Fitting an antibody to the acidic face of a phosphopantetheine-containing protein

The surface this antibody covers is mostly helical and rich in negative charge. Aspartates and glutamates lie among hydrophobic side chains, with a few loop residues completing the site. It belongs to a phosphopantetheine-containing protein from Gammaproteobacteria.

Target sequence: MHKHEFIALVEDFMDIKLTESAMSMQLVDLEGWDSLHAVRLLSELEMLTGHPVPIPAFLKANTLGDIHRLATLEEAL

The binder is an antibody Fv, made of the variable domains of a heavy chain (HC) and a light chain (LC).

Starting design: VH: EVQLQESGPSLVKPSQTLSLTCSVTGDSVTSGYWNWIRKFPGNKLEYMGYISPSGRIRYNPSLESRISITRDTSKNQYYLQLNSVTTEDTATYFCARAYLIFTIDYWGQGTTLTVSS VL: QAVVTQESALTTSPGETVTLTCRSSTGAVDERHHPNWVQEKPDHLFTGLIGGADKRFPGVPARFSGSLIGDKAALTITGAQTEDEAIYFCALRQGKILVFGGGTKLTVL

Modelled complex:
């Protein structure tokens, strides 16, 4: 999953507009982000990829870039 | 191997509700983004909206007051309703799959619907 | 409102290379526009070719390639064949939806 595809998925998922700098932004600073959004995004990624995303690694993510790396690594495996 | 087939009436009267069904084989309606697109006379395409893997729905703002997209996962189908139709809604309607948001890879055969009194 | 503009018609010959372009009224086309290319043959036969500007879908012939060239999305057919005679639409993301171009009629003589 390319960075721009992941950004589009998050923009749609959260109903927001992002720039590429958002990939390095802390999740806690992302407007409207909370634990419910985290769980729902994890579910969306698993449905799209057909592979489970590691919950412990997902919970350790601090940025959107961290989540993108997890989604890309699962596809490569 | 993913196949989409539109079905529904070919004629609807003005002010009525248009209702279409997309039947999907070779994939699950929970695995991807399932779209409705229409082609007007004169080769003009309009994106109508989608339903996401988790059931989130997004519409073209121009249609938002009249459109409804739903699905039935047990039948592996998704649906279009368009309320209060006019002759300007006469078009060929397509269902289409996107494997990622905004990446449409499979199209149905299309069904032509005429709005006429 | 974005307007997506394509050549209305192009003519090529078998074996030639032809490039179709897709422009946005709002500015330069990039990866964030998620360019799609779709082929329409007679009787409303739509076949997806390219997504994400340059990703060829499985089963699409290798002669079809997508790219970003200057400020436009481009579809290149390298070694055109008579069966490539069709209408080609591009679509670009604007906000939450895709916006389609008017289509390019490709004639192969």
């Amino acid at each position: 999953m390319h960075k721009h595809e992941f950004i589009a998925l998050v923009e749609d998922f959260m109903d927001i507009k992002l720039t590429e700098s958002a990939m390095s932004m802390q999740l806690v600073d992302l407007e409207g982000w909370d634990s419910l959004h985290a769980v729902r995004l994890l579910s969306e990624l698993e449905m799209l990829t057909g592979h489970p995303v590691p919950i412990p690694a997902f919970l350790k993510a601090n940025t959107l870039g961290d989540i993108h790396r997890l989604a890309t690594l699962e596809e490569a495996l | 191997e993913v196949q989409l087939q539109e079905s529904g009436p070919s004629l609807v009267k003005p002010s009525q509700t248009l209702s279409l069904t997309c039947s999907v084989t070779g994939d699950s309606v929970t695995s991807g983004y399932w779209n409705w697109i229409r082609k007007f006379p004169g080769n003009k395409l309009e994106y109508m909206g989608y339903i996401s893997p988790s059931g989130r729905i997004r519409y073209n703002p121009s249609l938002e007051s009249r459109i409804s997209i739903t699905r039935d996962t047990s039948k592996n189908q998704y649906y279009l309703q368009l309320n209060s139709v006019t002759t300007e809604d006469t078009a060929t309607y397509f269902c289409a799959r996107a494997y990622l948001i905004f990446t449409i890879d499979y199209w149905g055969q299309g069904t032509t619907l005429t709005v006429s009194s | 409102q974005a307007v997506v503009t394509q050549e209305s018609a192009l003519t090529t010959s078998p074996g030639e290379t032809v490039t179709l372009t897709c422009r946005s009224s709002t500015g330069a086309v990039d990866e964030r526009h998620h360019p799609n290319w779709v082929q329409e043959k007679p009787d409303h036969l739509f076949t997806g070719l390219i997504g994400g500007a340059d990703k060829r879908f499985p089963g699409v012939p290798a002669r079809f390639s997508g790219s970003l060239i200057g400020d436009k999305a481009a579809l290149t057919i390298t070694g055109a064949q008579t069966e490539d005679e069709a209408i080609y639409f591009c679509a670009l993301r604007q906000g939450k939806i895709l916006v389609f171009g008017g289509g390019t009629k490709l004639t192969v003589l």

Every complex described here is a computed model, and every outcome is a prediction rather than a measurement. Binder residues carry an HC or LC label and are numbered sequentially along each chain, not by an antibody scheme. Each step is made on the running best and compared with it.

1. Q: Is the HC Gly32 to Arg variant a poorer binder than the starting design? A: No, it is predicted to be a better one. Glycine at this CDR-H1 position only grazes target Leu48, whereas arginine hydrogen-bonds to that residue's backbone. The long side chain probably helps by reaching a polar group that glycine cannot. This variant becomes the running best.

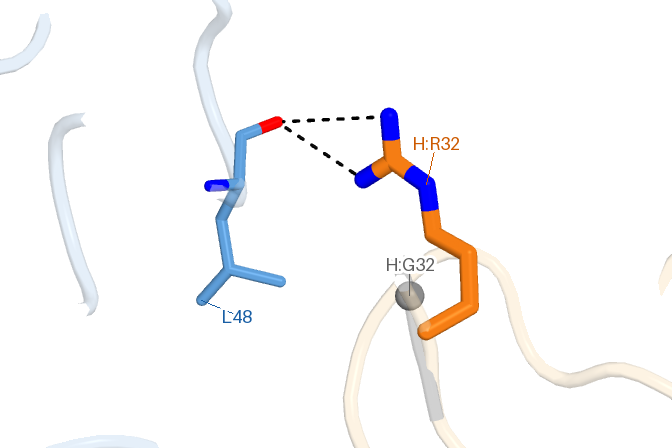
HC Gly32 to Arg beside target Leu48, with the old residue in gray, the new in orange and the target in blue. These views use one predicted model apiece and draw its polar contacts as dashes; the text counts only contacts that most of the models share.

2. Q: Is binding enhanced by LC His34 to Ser? A: No, predicted binding is diminished. The CDR-L1 histidine rests against target His4, Glu5 and Ala8, while serine makes no lasting contact. It seems too short to cover this stretch of helix, and histidine stays.

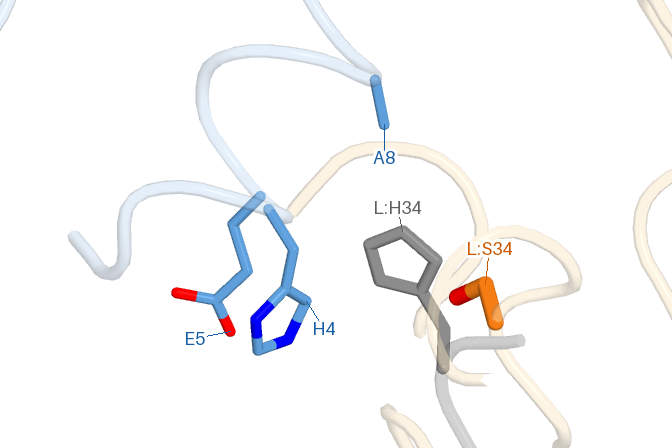
LC His34 to Ser, with target His4, Glu5 and Ala8.

3. Q: Would HC Phe102 to Leu together with LC Arg93 to Lys disrupt binding? A: Yes, modelled binding weakens. In CDR-H3, leucine loses the phenylalanine's contact with target Ala8. In CDR-L3, lysine keeps the salt bridge to target Glu11. New contacts elsewhere, including a hydrogen bond from HC Ser52 to target Glu44, do not rescue the pair. The missing ring is a plausible cause, but neither substitution is tested alone, and both are dropped.

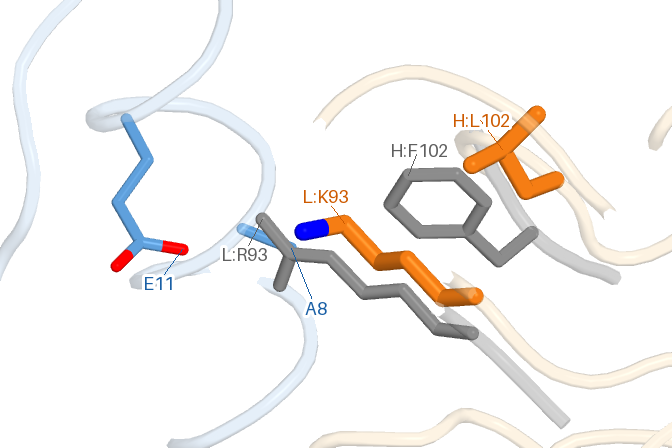
HC Phe102 to Leu and LC Arg93 to Lys, with target Ala8 and Glu11.

4. Q: Is HC Arg56 to Lys likely to gain or lose affinity? A: It is expected to lose affinity. This CDR-H2 arginine forms salt bridges with target Asp12 and Glu44 while leaning on target Phe13. Lysine touches target Asp12 and Phe13 but makes neither bridge. Positive charge alone appears insufficient, perhaps because spanning the acids takes arginine's broad guanidinium group.

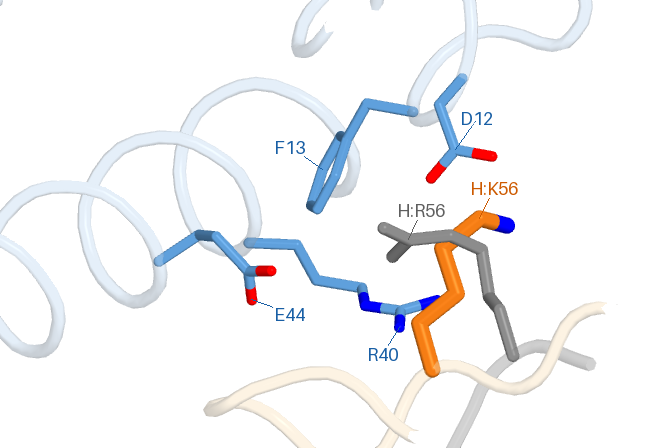
HC Arg56 to Lys, with target Asp12, Phe13, Arg40 and Glu44.

5. Q: Relative to the running best, is the HC Arg56 to Ser variant a tighter or a looser binder? A: Looser, by prediction. Serine gives up the salt bridges and the packing against target Phe13, and LC His34 also loses touch with target Glu5. A short, neutral side chain apparently cannot do this job either, so arginine remains.

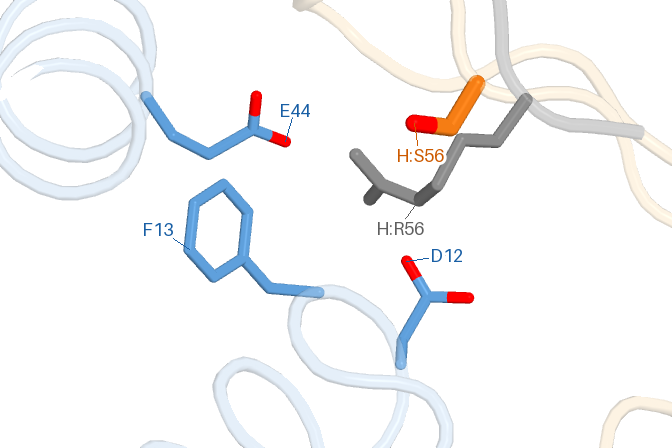
HC Arg56 to Ser, with target Asp12, Phe13 and Glu44.

6. Q: What consequence does HC Tyr33 to Leu have for binding? A: Predicted binding becomes much weaker. The CDR-H1 tyrosine hydrogen-bonds to target Glu44 and lies against target Leu48. Leucine loses the bond and only brushes that hydrophobic neighbor. Although HC Ser52 picks up a bond to target Glu44, the large loss suggests that tyrosine's combination of ring and hydroxyl is hard to replace. Tyrosine stays.

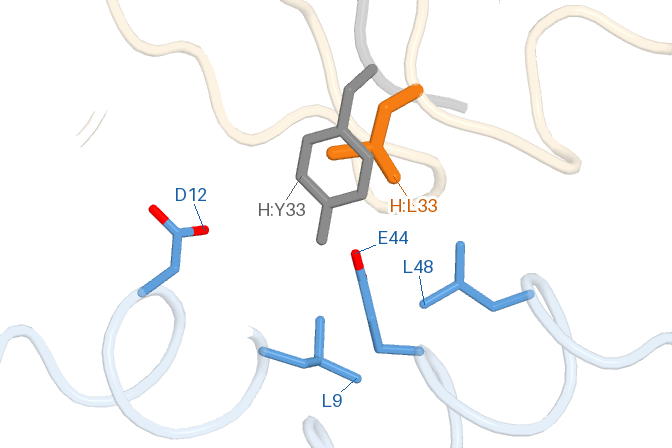
HC Tyr33 to Leu, with target Leu9, Asp12, Glu44 and Leu48.

7. Q: Is the HC Leu100 to Ile variant a poorer binder than the running best? A: No, it is predicted to be about equivalent. Both isomers sit against target Glu5 from CDR-H3, and isoleucine also reaches target Leu48. The added contact brings no clear benefit, so leucine is retained.

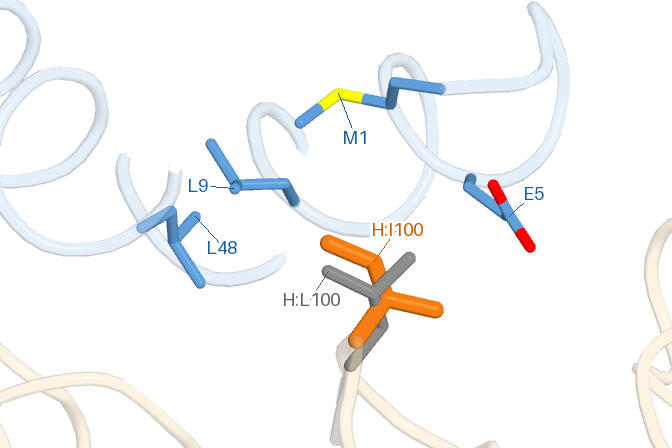
HC Leu100 to Ile, with target Met1, Glu5, Leu9 and Leu48.

8. Q: Is binding enhanced by HC Ser31 to Gly combined with HC Arg56 to Lys? A: No, computed binding is diminished. HC position 31 skims target Met47 and Leu48 with either residue. Lysine bonds to the backbone of target Asp12 and still meets target Phe13, but again lacks the salt bridges. Given step 4, the lysine could well account for the loss. Neither substitution is kept.

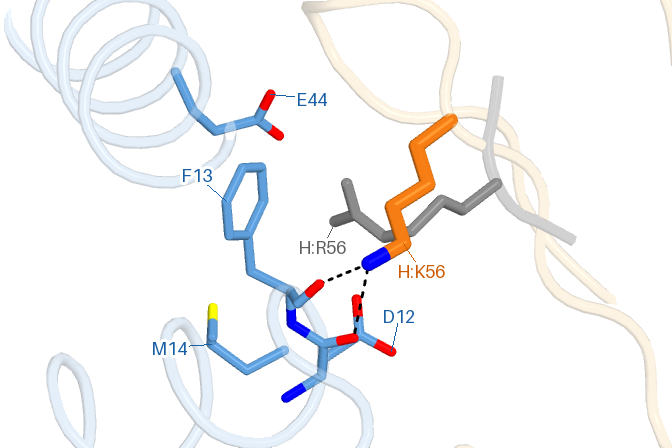
HC Arg56 to Lys, with target Asp12, Phe13, Met14 and Glu44.

9. Q: Would LC His34 to Tyr disrupt binding? A: Yes, binding is predicted to suffer. Tyrosine preserves the packing against target His4, Glu5 and Ala8 and adds hydrogen bonds to the backbone of target His4 and Glu5. The contacts do not explain this result. Histidine stays, having outperformed both a smaller and a larger replacement.

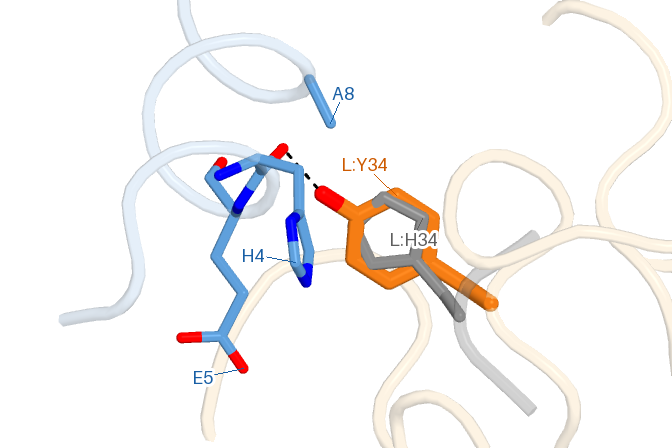
LC His34 to Tyr, with target His4, Glu5 and Ala8.

10. Q: Is HC Leu100 to Arg with LC Lys55 to Arg likely to gain or lose affinity? A: Likely neither, as predicted affinity holds. The new HC arginine lies against target Met1 and Glu5 and forms salt bridges with target Glu5 and Glu75. The LC arginine, in CDR-L2, keeps lysine's bridge to target Glu5, while LC His34 loses contact with that residue. The cost of pulling charges out of water may offset the new bridges. The running best is unchanged.

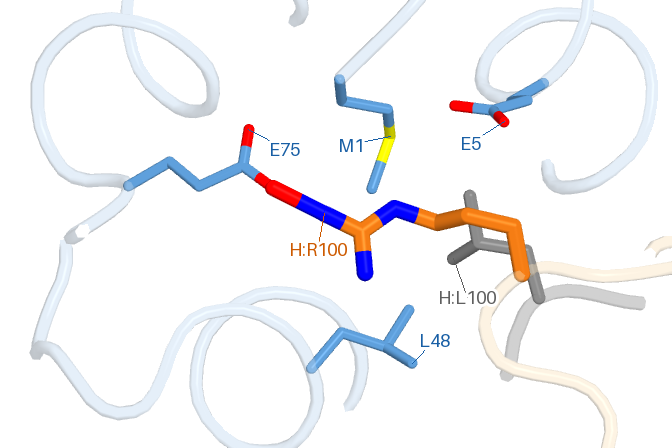
HC Leu100 to Arg, with target Met1, Glu5, Leu48 and Glu75.

11. Q: Does HC Arg58 to Lys plus HC Ile101 to Arg give a tighter or a looser binder? A: A far looser one is predicted. In the running best, HC Arg58 holds target Asp12 by a salt bridge and a backbone hydrogen bond, and HC Ile101 fits against target Ala8 and Asp12. The variant cannot be placed reliably on the target, so its contacts are unknown. Crowding by the new arginine or a poorer grip on the aspartate could be responsible. Both substitutions are discarded.

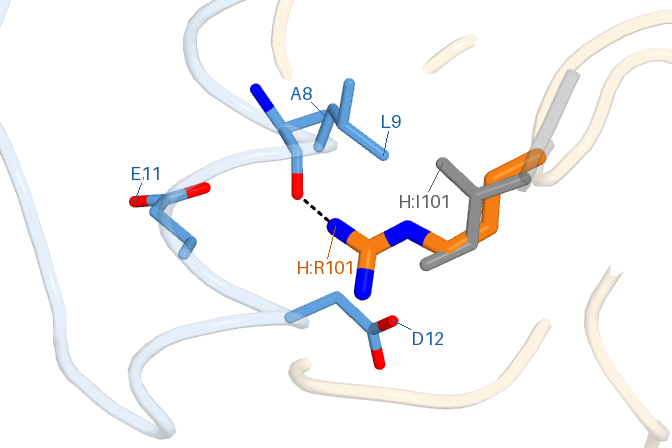
HC Ile101 to Arg, with target Ala8, Leu9, Glu11 and Asp12.

12. Q: What does HC Ser54 to Gly do to binding? A: Modelled binding becomes stronger. This serine hydrogen-bonds to target Glu44 in the starting design, but in the running best it hardly reaches that residue, and the same is true of glycine. The contacts offer no explanation, though CDR-H2 may settle more comfortably without the serine. Glycine joins the running best.

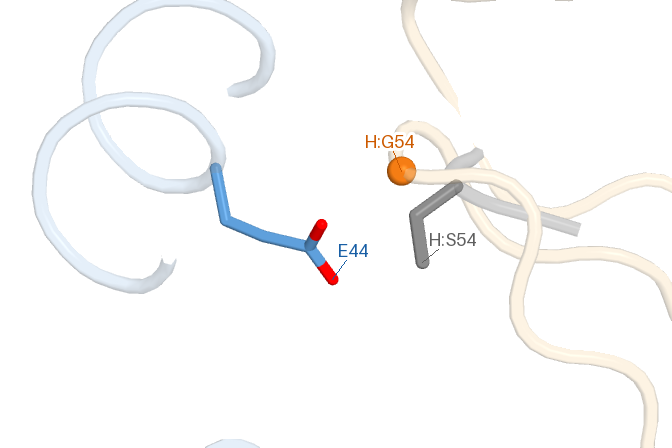
HC Ser54 to Gly, with target Glu44.

13. Q: Is the variant with HC Tyr50 to Trp and HC Arg58 to Tyr a poorer binder? A: Yes, it is predicted to be poorer. Tryptophan still touches target Asp12 but loses the hydrogen bond, and the new tyrosine replaces none of arginine's bonds to it. HC Tyr33 gains a bond to target Asp12, while LC Arg32 trades target Glu11 and Leu18 for Glu20. Losing the aspartate's CDR-H2 partners probably hurts, though the two effects cannot be separated. The pair is dropped.

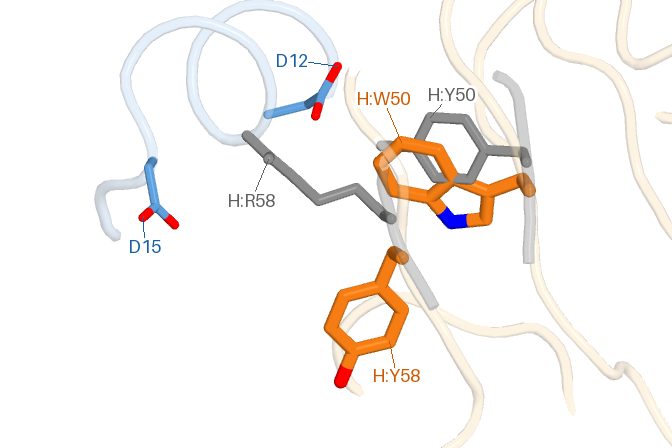
HC Tyr50 to Trp and HC Arg58 to Tyr, with target Asp12 and Asp15.

14. Q: Is binding enhanced by HC Ser31 to Met with HC Gly54 to Leu? A: No, predicted binding is essentially unaltered. Where the small residues made only glancing contact, methionine meets target Met47 and leucine lies against target Arg40, Glu44 and Met47. There seems to be room for bulk here but no net reward for this pair, so the running best stands.

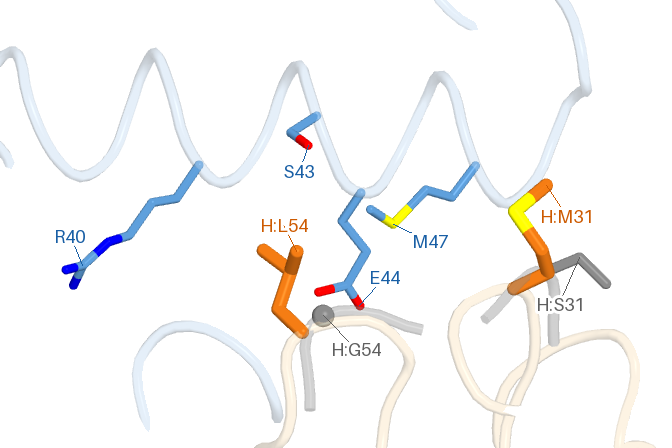
HC Ser31 to Met and HC Gly54 to Leu, with target Arg40, Ser43, Glu44 and Met47.

15. Q: Would LC Lys55 to Arg on its own disrupt binding? A: No, it enhances predicted binding. Either residue forms a salt bridge with target Glu5. Elsewhere, HC Tyr33 gains a hydrogen bond to target Asp12, both it and HC Arg56 pack against that aspartate, and HC Pro53 leaves target Met47. Arginine may seat the binder a little differently. In step 10, its partner substitution or the earlier background may have hidden the benefit. This time it is carried forward.

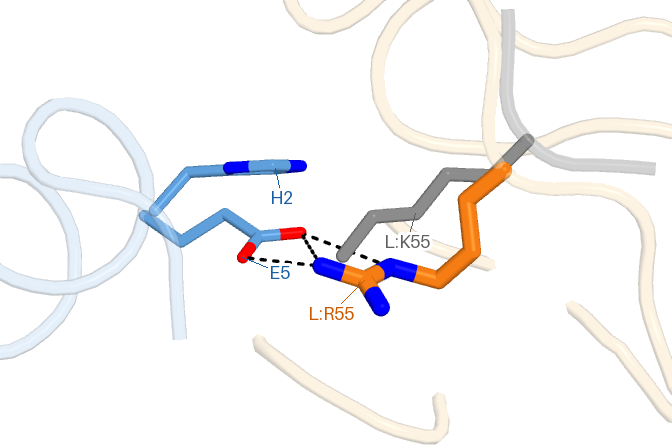
LC Lys55 to Arg, with target His2 and Glu5.

16. Q: Is HC Thr103 to Ser with LC Asp30 to Thr likely to gain or lose affinity? A: It is expected to gain affinity. Serine gives up a faint contact with target Glu5, and LC position 30 has no stable target contact before or after. LC His34 gains a bond to the backbone of target His4, and LC Glu31 no longer sits close to the like-charged target Glu20, although HC Arg32 loses packing against target Leu48. Less repulsion from an acidic surface is a reasonable explanation, but neither substitution can be credited alone. Both are kept.

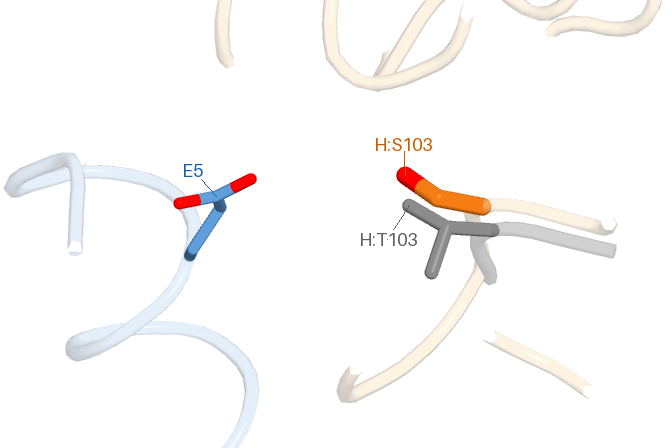
HC Thr103 to Ser, with target Glu5.

The design from step 16 is the best overall. It carries HC Gly32 to Arg, HC Ser54 to Gly, HC Thr103 to Ser, LC Asp30 to Thr and LC Lys55 to Arg. It is predicted to bind far better than the starting design, and its interface is modelled with confidence.

Final design: VH: EVQLQESGPSLVKPSQTLSLTCSVTGDSVTSRYWNWIRKFPGNKLEYMGYISPGGRIRYNPSLESRISITRDTSKNQYYLQLNSVTTEDTATYFCARAYLIFSIDYWGQGTTLTVSS VL: QAVVTQESALTTSPGETVTLTCRSSTGAVTERHHPNWVQEKPDHLFTGLIGGADRRFPGVPARFSGSLIGDKAALTITGAQTEDEAIYFCALRQGKILVFGGGTKLTVL

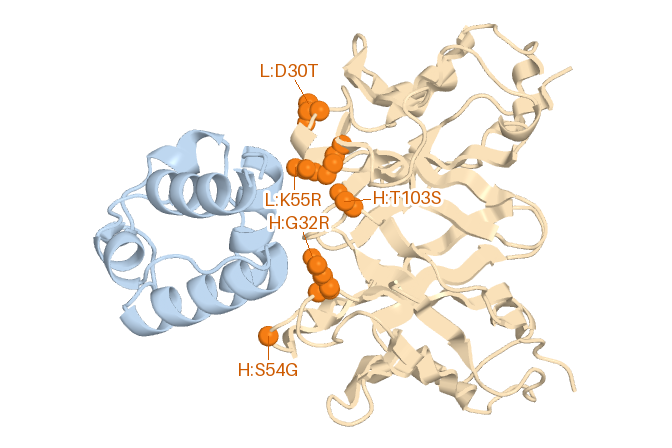
The whole final complex, with the target in pale blue, the binder in pale orange and side chains that differ from the start as orange spheres.

The predictions favor a binder that surrounds target Asp12 with hydrogen-bond donors and positive charge. That means tyrosines at HC 33 and 50 and arginines at HC 56 and 58, with HC Arg56 also reaching target Glu44. Beside them, hydrophobic HC Leu100, Ile101 and Phe102 cover the target's first helix, and histidine is the best of the residues tried at LC 34.

Around this core, the models favor arginine at HC 32 for the backbone of target Leu48 and at LC 55 for target Glu5. LC Arg32 and LC Arg93 pair with target Glu11, and LC Lys96 with target Asp15, though none of these three is tested alone. Glycine is preferred to serine at HC 54, and HC Ser103 and LC Thr30 are favored as a pair.

The predictions argue most strongly against leucine at HC 33 and against combining HC Lys58 with HC Arg101. They also disfavor lysine or serine at HC 56, serine or tyrosine at LC 34, HC Trp50 with HC Tyr58, and HC Leu102 with LC Lys93. Extra contacts alone do not reliably improve predicted binding, so the favored approach is to preserve the network around target Asp12 and refine its edges.